Mutating a nanobody against the heat shock protein YciM

The starting design was a 118-residue nanobody modelled against a helical face of YciM from Gammaproteobacteria, held by all three CDR loops and part of its framework. Every structure and binding outcome here came from prediction, and none was measured. Residues are numbered sequentially along each chain, not by an antibody scheme.

Target sequence: MAERLVKLGKEKHRGEIANFWCELALQQMAANDLDKAMALLRKGAAADRTSARVSIMMGRVWMEKGDYAKAVESLERVIDQDKELVGETLEMLQTCYQQLGKTDEWEVFSAPLRGGERRGDRRTDAGADP

Starting nanobody: QVQLVESGGGLVQAGGSLRLSCAASGSISSLKYYGWYRQAPGKQRDFLAVIFSSGNTYYADSVKGRFTISRDNAKNTAYLQMNSLKVEDTAVYYCAAWKSLSDFRVYWGQGTQVTVSS

Here is the predicted structure of the unmutated complex.
Amino acid sequence: MAERLVKLGKEKHRGEIANFWCELALQQMAANDLDKAMALLRKGAAADRTSARVSIMMGRVWMEKGDYAKAVESLERVIDQDKELVGETLEMLQTCYQQLGKTDEWEVFSAPLRGGERRGDRRTDAGADP
Amino acid sequence: QVQLVESGGGLVQAGGSLRLSCAASGSISSLKYYGWYRQAPGKQRDFLAVIFSSGNTYYADSVKGRFTISRDNAKNTAYLQMNSLKVEDTAVYYCAAWKSLSDFRVYWGQGTQVTVSS
């Protein structure tokens, strides 16, 4: 029991550190210093390898740099890290696939994710799959 | 060089059940995603279900509640449990797999026929 509580506290602390690096990276992105933003995001990833925010921001920076293949690599991690954020990343992934000329491959993979709904919280008739 | 082989298709009466299997072989050290699709004559291929390496699943609205995708990573096999089958479920069923999205490649099986009779 005590080991589990310490582990949970360490995980929360790592997430807070990663968020700090994300905030600094946002300042560099606003200054259009994409190399420095990426360096800060790498520190965020080292602090918390499960951070979906870090992965999304790295994907954004790669897209701004025009490296859509590396953007896809970063954004794919979000699918495993936080399923609640998958919807946000789908638009970014679609843009990356379009830029790479791989729209057909994207349609095969993404159809499941567009037809589905978040589980348990959707009340509209559009898209009945939670 | 991933090879996928579907099995478990056949003829079943409406209301019945079938379990499809998709066995992966070749360079398969880590397949991240498996999916099931189907294609009826004269129609486009339809998505049915996908399962991630995490165990997360997503379903098409037309099959939610009736079909269940699962995977056994030790056997490199995905499954589709199909319950409450209807005549309109008649199609060739295809397994798909991905190593990763950044590989930009989908691997397909050759398909297995499912026929639902009334």

In CDR1, K32 formed salt bridges with the target's E76 and D80, and Y33 hydrogen bonded to E76. CDR2 covered the target's I79, F109, P112 and L113. From CDR3, W98, L101 and F104 lay across a mostly hydrophobic stretch that included the target's Y97, L100, V108 and F109. Framework residues Y37, F47 and W108 rested against the target's V108, A111 and P112. All mutations below are in the nanobody, and each design was built from and compared with the best design so far.

The first design was Y58->L/Y59->K/S100->N. Y58 had rested on the target's L113, Y59 had no steady contact, and S100 grazed the target's E76. Under these mutations, predicted affinity went down sharply, and no reliable bound arrangement emerged. Losing the ring at 58 may have mattered, but the three changes could not be separated.

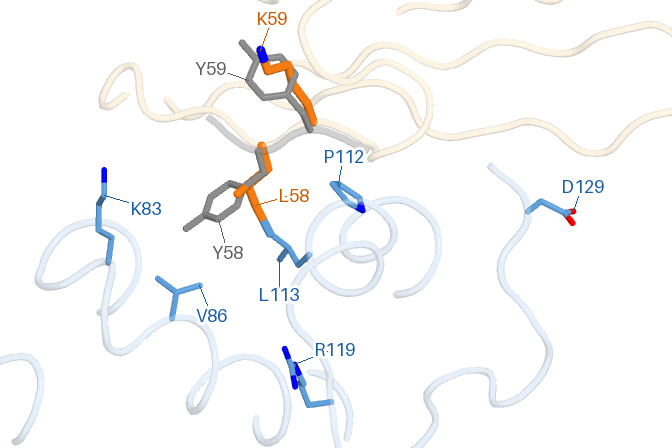
Y58->L and Y59->K near target K83, P112 and L113, with old side chains in gray, new ones in orange and target residues in blue. Only one of the repeated predictions is pictured each time, with dashes for its possible hydrogen bonds; the discussion ignores those that don't recur across predictions.

Next came Y33->P in CDR1, where the tyrosine had hydrogen bonded to the target's E76 and leaned on F109. The computed outcome was a strongly destabilized complex, with no dependable placement of the nanobody. Proline cannot donate that hydrogen bond and restricts the backbone, so it probably cost both the contact and the loop's shape.

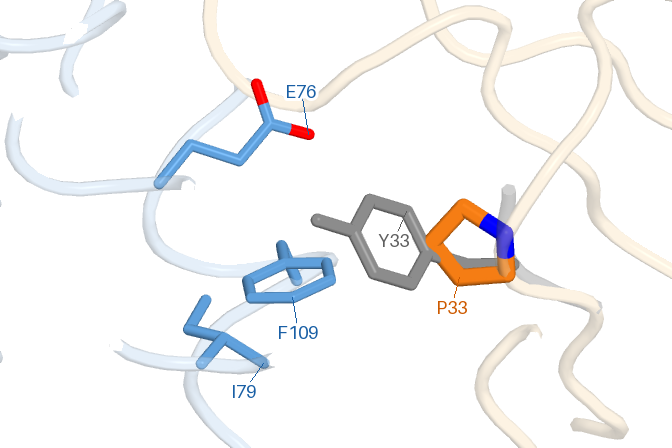
Y33->P laid onto the earlier design's pose, with target E76, I79 and F109.

L101->S changed a CDR3 leucine that lay against the target's E76 and F109 while its backbone hydrogen bonded to E76 and Y97. With this mutation applied, binding was predicted to fall steeply, and the model did not settle on a complex. Serine has the same backbone groups, which suggests that the leucine side chain was needed to fill the space and hold them in position.

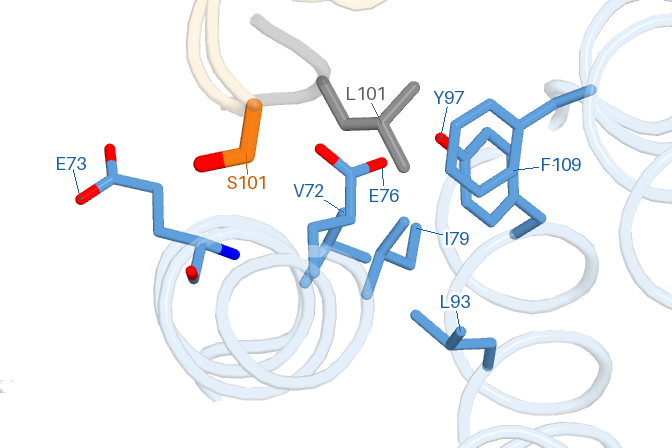
L101->S among target V72, E76, I79, Y97 and F109.

N56->D/W98->M/L101->I involved the same leucine, along with W98, which covered the target's V108 and F109, and N56, which brushed I79 and K83. Under this set, modelled affinity dropped a long way, leaving no trustworthy pose. Both CDR3 replacements were hydrophobic, so greasiness alone may not be enough there, although the new charge at 56 could also have contributed.

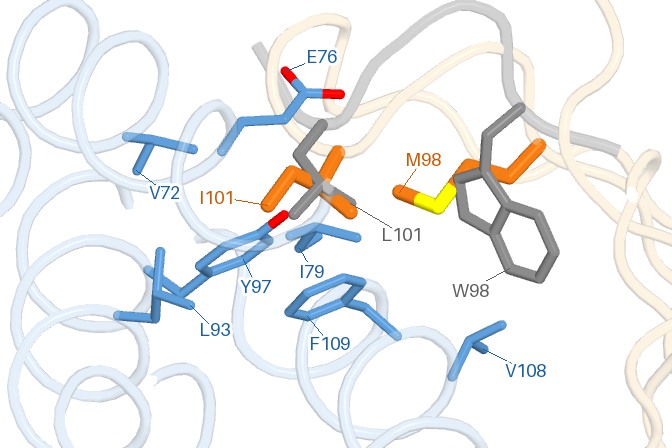
L101->I and W98->M with target E76, Y97, V108 and F109.

In T57->W/L101->W/F104->M, T57 had no steady partner, L101 sat on the target's E76 and F109, and F104 nestled among the target's A69, V72, Y97, L100 and K102. The predicted result was a much less stable complex, without a convincing binding mode. Tryptophan may have been too large for the leucine's space, but it was not tested alone.

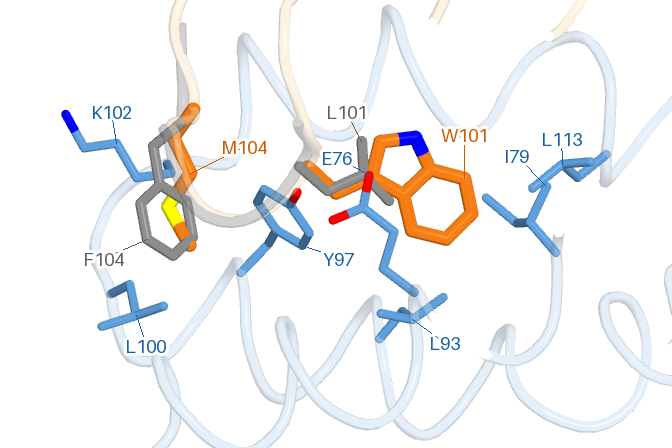
L101->W and F104->M with target E76, Y97, L100 and K102.

F52->L/N56->I/R105->T followed. F52 had lain on the target's I79 and F109, N56 only skimmed I79 and K83, and R105 had no lasting contact. With these applied, predicted binding went up greatly, and this became the best design so far. L52 kept I79, I56 lightly touched I79 and D80, and T105 grazed F109.

The nanobody also shifted. Its S54 gained a hydrogen bond to the target's D80, the T57 backbone gained one to K83, and Y58 settled against K83, while Y33 left F109 and F104 left V72. The benefit plausibly came from reseating CDR2 along the target's I79 to K83 stretch, though no one mutation can be credited.

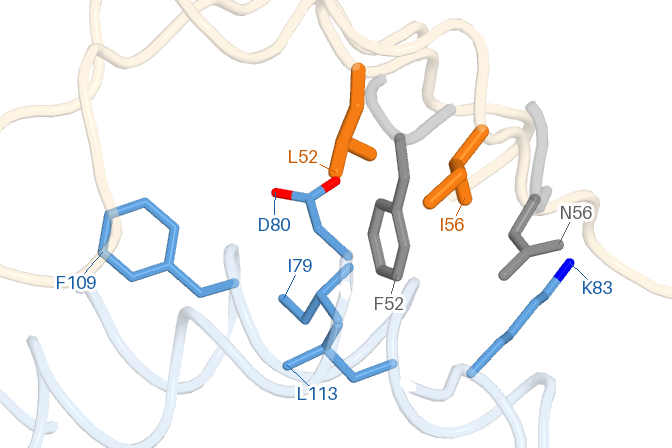
F52->L and N56->I with target I79, D80, K83 and F109.

On that new background, F104->G removed a ring that sat against the target's Y97, L100 and K102. Under this mutation, computed affinity went down. The pose moved, and the glycine made only glancing contact with the target's K102, E105 and F109, presumably leaving the hydrophobic patch uncovered.

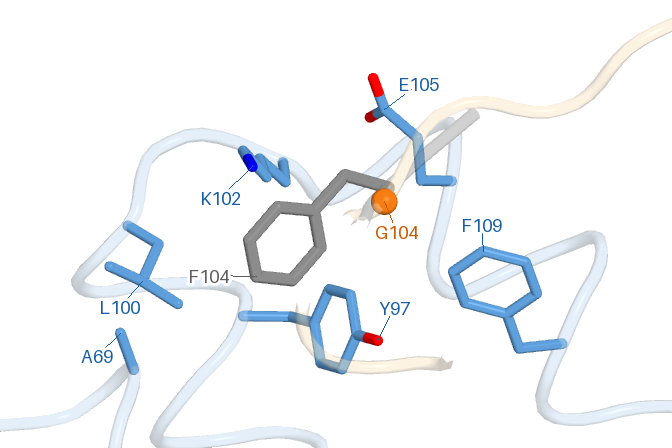
F104->G with target Y97, L100, K102, E105 and F109.

F104->E put an acid in place of the same ring, beside the target's Y97, L100 and K102. The modelled outcome was a heavily destabilized complex. The glutamate did form a salt bridge with K102, but it lost Y97 and L100. An ion pair apparently could not replace that packing, and a charge beside nonpolar surface may explain why it fared worse than glycine.

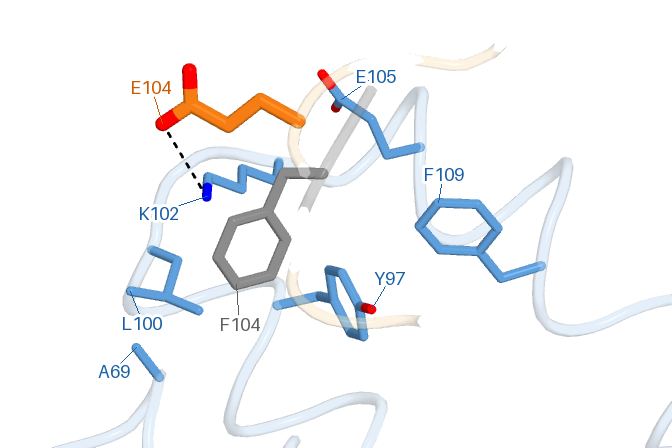
F104->E with target A69, Y97, L100 and K102.

S54->H replaced the CDR2 serine that hydrogen bonded to the target's D80. With it applied, predicted binding stayed about flat, and it was not kept. Histidine rested against D80 instead, and the nanobody moved. T57 and Y58 lost the target's K83 and V106 lost F109, while Y33 gained I79 and F109 and L52 gained F109. Those gains and losses seem to have roughly cancelled.

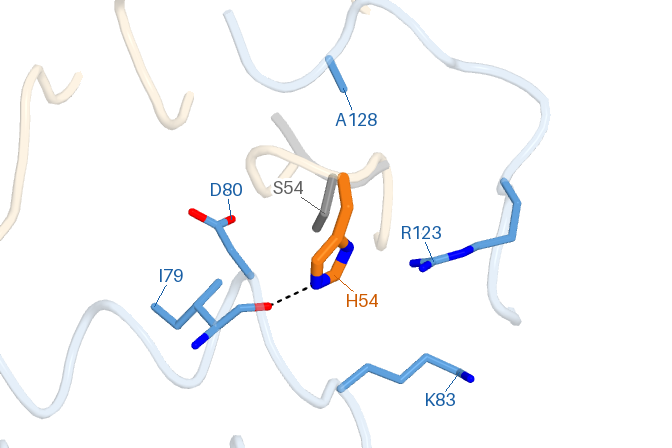
S54->H with the old binder laid onto the new pose, near target I79, D80 and K83.

In S54->D/Y58->R/S100->Y, S54 had bonded to the target's D80, Y58 lay on K83 and P112, and S100 brushed E76 and F109. Under this combination, expected affinity went down. D54 had no steady contact and R58 only skimmed the target's P112, L113 and G115. In the shifted pose, Y100 and S102 engaged E76 and W98 reached P112, but Y33 lost E76 and T57 lost K83. Placing an acid near D80 and a base near K83 may have pushed CDR2 away.

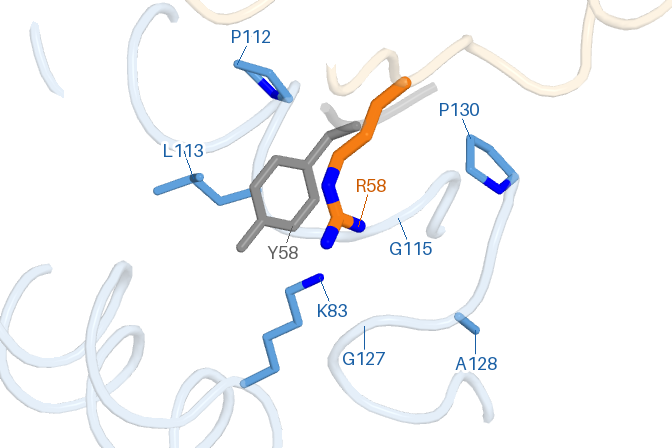
Y58->R with target K83, P112, L113 and G115.

S54->H/L101->I/F104->S changed the serine bonded to the target's D80, the leucine on E76 and F109, and the ring on Y97, L100 and K102. The predicted effect was severe destabilization, with no credible complex. Since S54->H alone had been neutral, the CDR3 mutations were the likelier cause, though their shares are unknown.

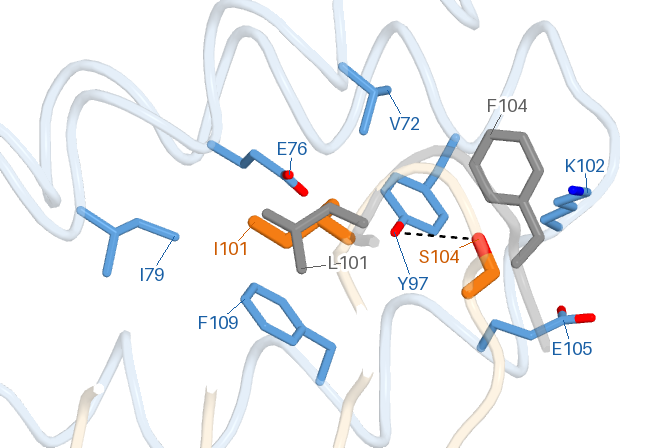
L101->I and F104->S with target E76, Y97, K102 and F109.

W98->F swapped one aromatic for another at a position that rested on the target's F109. With this applied, binding was predicted to go down drastically, and the nanobody had no well-defined position. The full indole may be needed to cover the target or to support CDR3, which would also fit the earlier design containing methionine here.

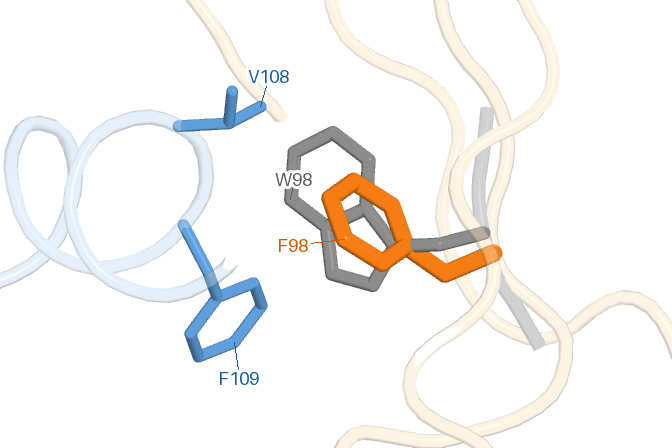
W98->F beside target V108 and F109.

Y58->W was another aromatic exchange, at the tyrosine lying on the target's K83 and P112. Under it, modelled affinity held about steady, and the tyrosine stayed. Tryptophan touched the same residues, so this site seemed to have room for a larger ring without rewarding it.

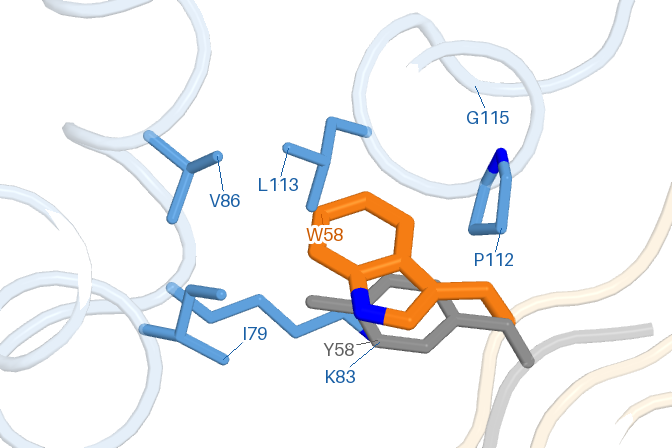
Y58->W with target K83, P112 and L113.

Y34->M altered a CDR1 residue with no steady target contact. The computed outcome was a more stable complex, and this became the best design so far, carrying F52->L/N56->I/R105->T with it. Methionine made no steady contact either, so its contacts do not explain the gain. An effect on the nanobody's own packing next to Y33 is possible.

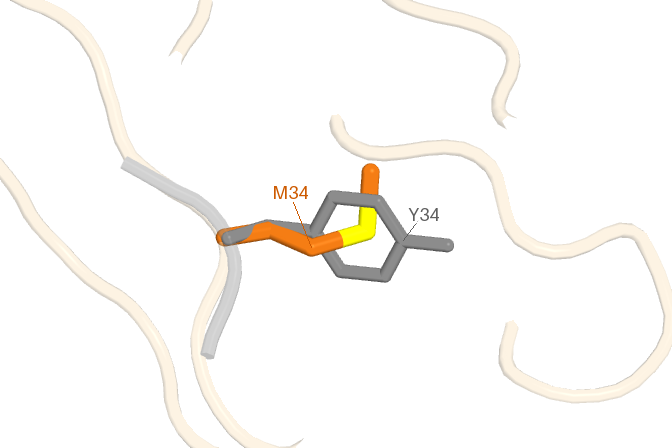
Y34->M, with no target residue close enough to be drawn.

Next was I56->N/S102->A/T105->S. I56 by now lay against the target's I79 and K83, S102 against V72 and E73, and T105 just reached F109. With these applied, predicted binding went down. A102 and S105 kept their predecessors' contacts, while N56 traded its packing for a hydrogen bond to the target's D80. That points toward a preference for hydrophobic contact at 56, without isolating it.

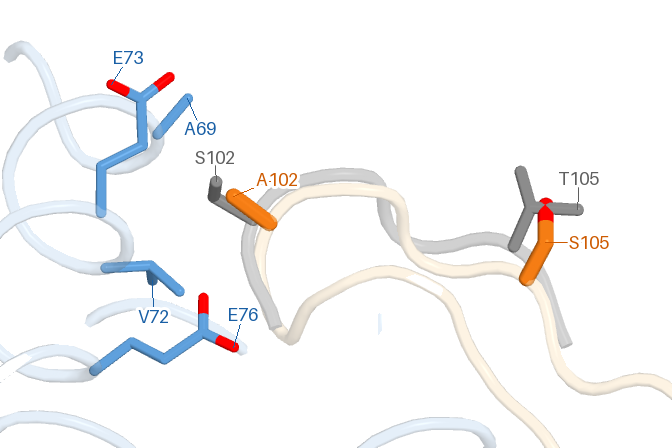
S102->A and T105->S with target V72, E73 and E76.

In Y58->F/Y59->V/S102->D, Y58 had covered the target's K83, P112, L113 and G116, Y59 grazed G115, and S102 sat on V72 and E73. Under these mutations, computed affinity fell. F58 kept most of the tyrosine's partners and added I79, and V59 remained peripheral. D102 stayed in place but brought a negative charge close to the target's E73 and E76, making repulsion the most plausible cause.

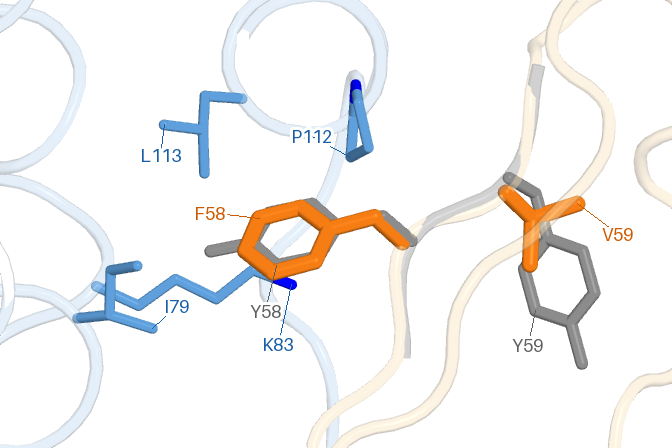
Y58->F and Y59->V with the old binder laid onto the new pose, near target I79, K83, P112 and L113.

I56->L/W98->F/F104->Q changed residues that had rested on the target's I79 and K83, on V108 and F109, and on A69, Y97, L100 and K102, respectively. The predicted outcome was a greatly destabilized complex with no reliable pose. W98->F had done as much alone on an earlier background, so this said little about the other two.

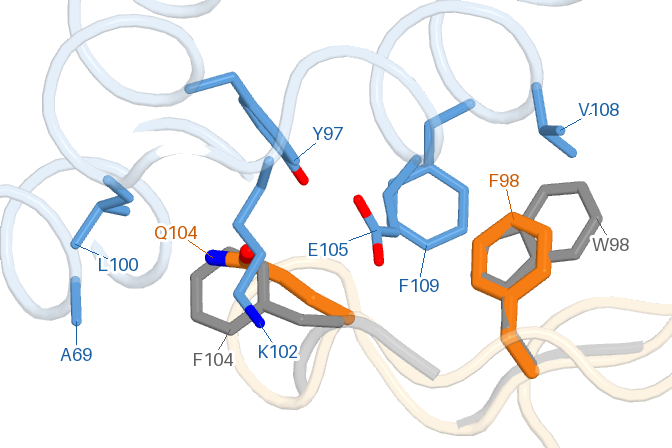
F104->Q and W98->F laid onto the earlier design's pose, with target Y97, L100, K102, V108 and F109.

The best design overall was Y34->M/F52->L/N56->I/R105->T. It was predicted to bind far better than the starting nanobody, with a confidently modelled interface.

Final nanobody: QVQLVESGGGLVQAGGSLRLSCAASGSISSLKYMGWYRQAPGKQRDFLAVILSSGITYYADSVKGRFTISRDNAKNTAYLQMNSLKVEDTAVYYCAAWKSLSDFTVYWGQGTQVTVSS

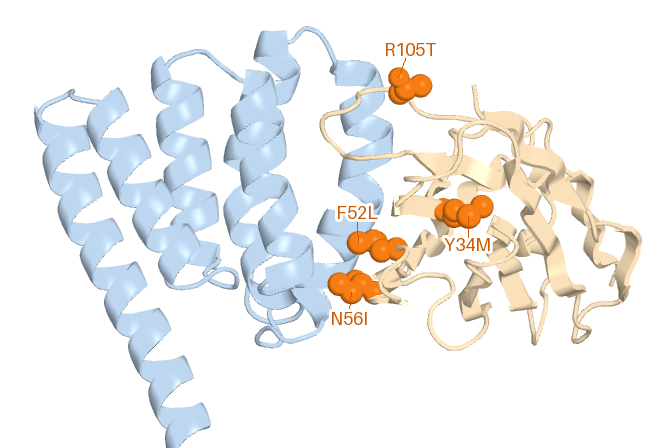
The whole final complex, with the target in pale blue, the nanobody in pale orange and side chains that differ from the start as orange spheres.

For this target, the predictions favored well-fitted hydrophobic side chains in CDR3: tryptophan at 98 over the target's V108 and F109, leucine at 101 against E76 and F109, and phenylalanine at 104 on Y97 and L100. They also favored tyrosine at 33, hydrogen bonded to the target's E76. The nanobody's K32 paired with D80, and its Y37, F47, V50 and W108 lay along the target's V108 to P112, but these were never varied.

In CDR2, the favored arrangement had aliphatic residues at 52 and 56, a backbone hydrogen bond from 57 to the target's K83, and tyrosine or tryptophan at 58 over K83 and P112. Methionine at 34 helped without steady target contact. The predictions argued against proline at 33, a smaller side chain at 98, and small or polar residues at 101 and 104, even one offering a salt bridge. Less firmly, because those mutations came in groups, they also argued against acids facing the target's E73, E76 and D80.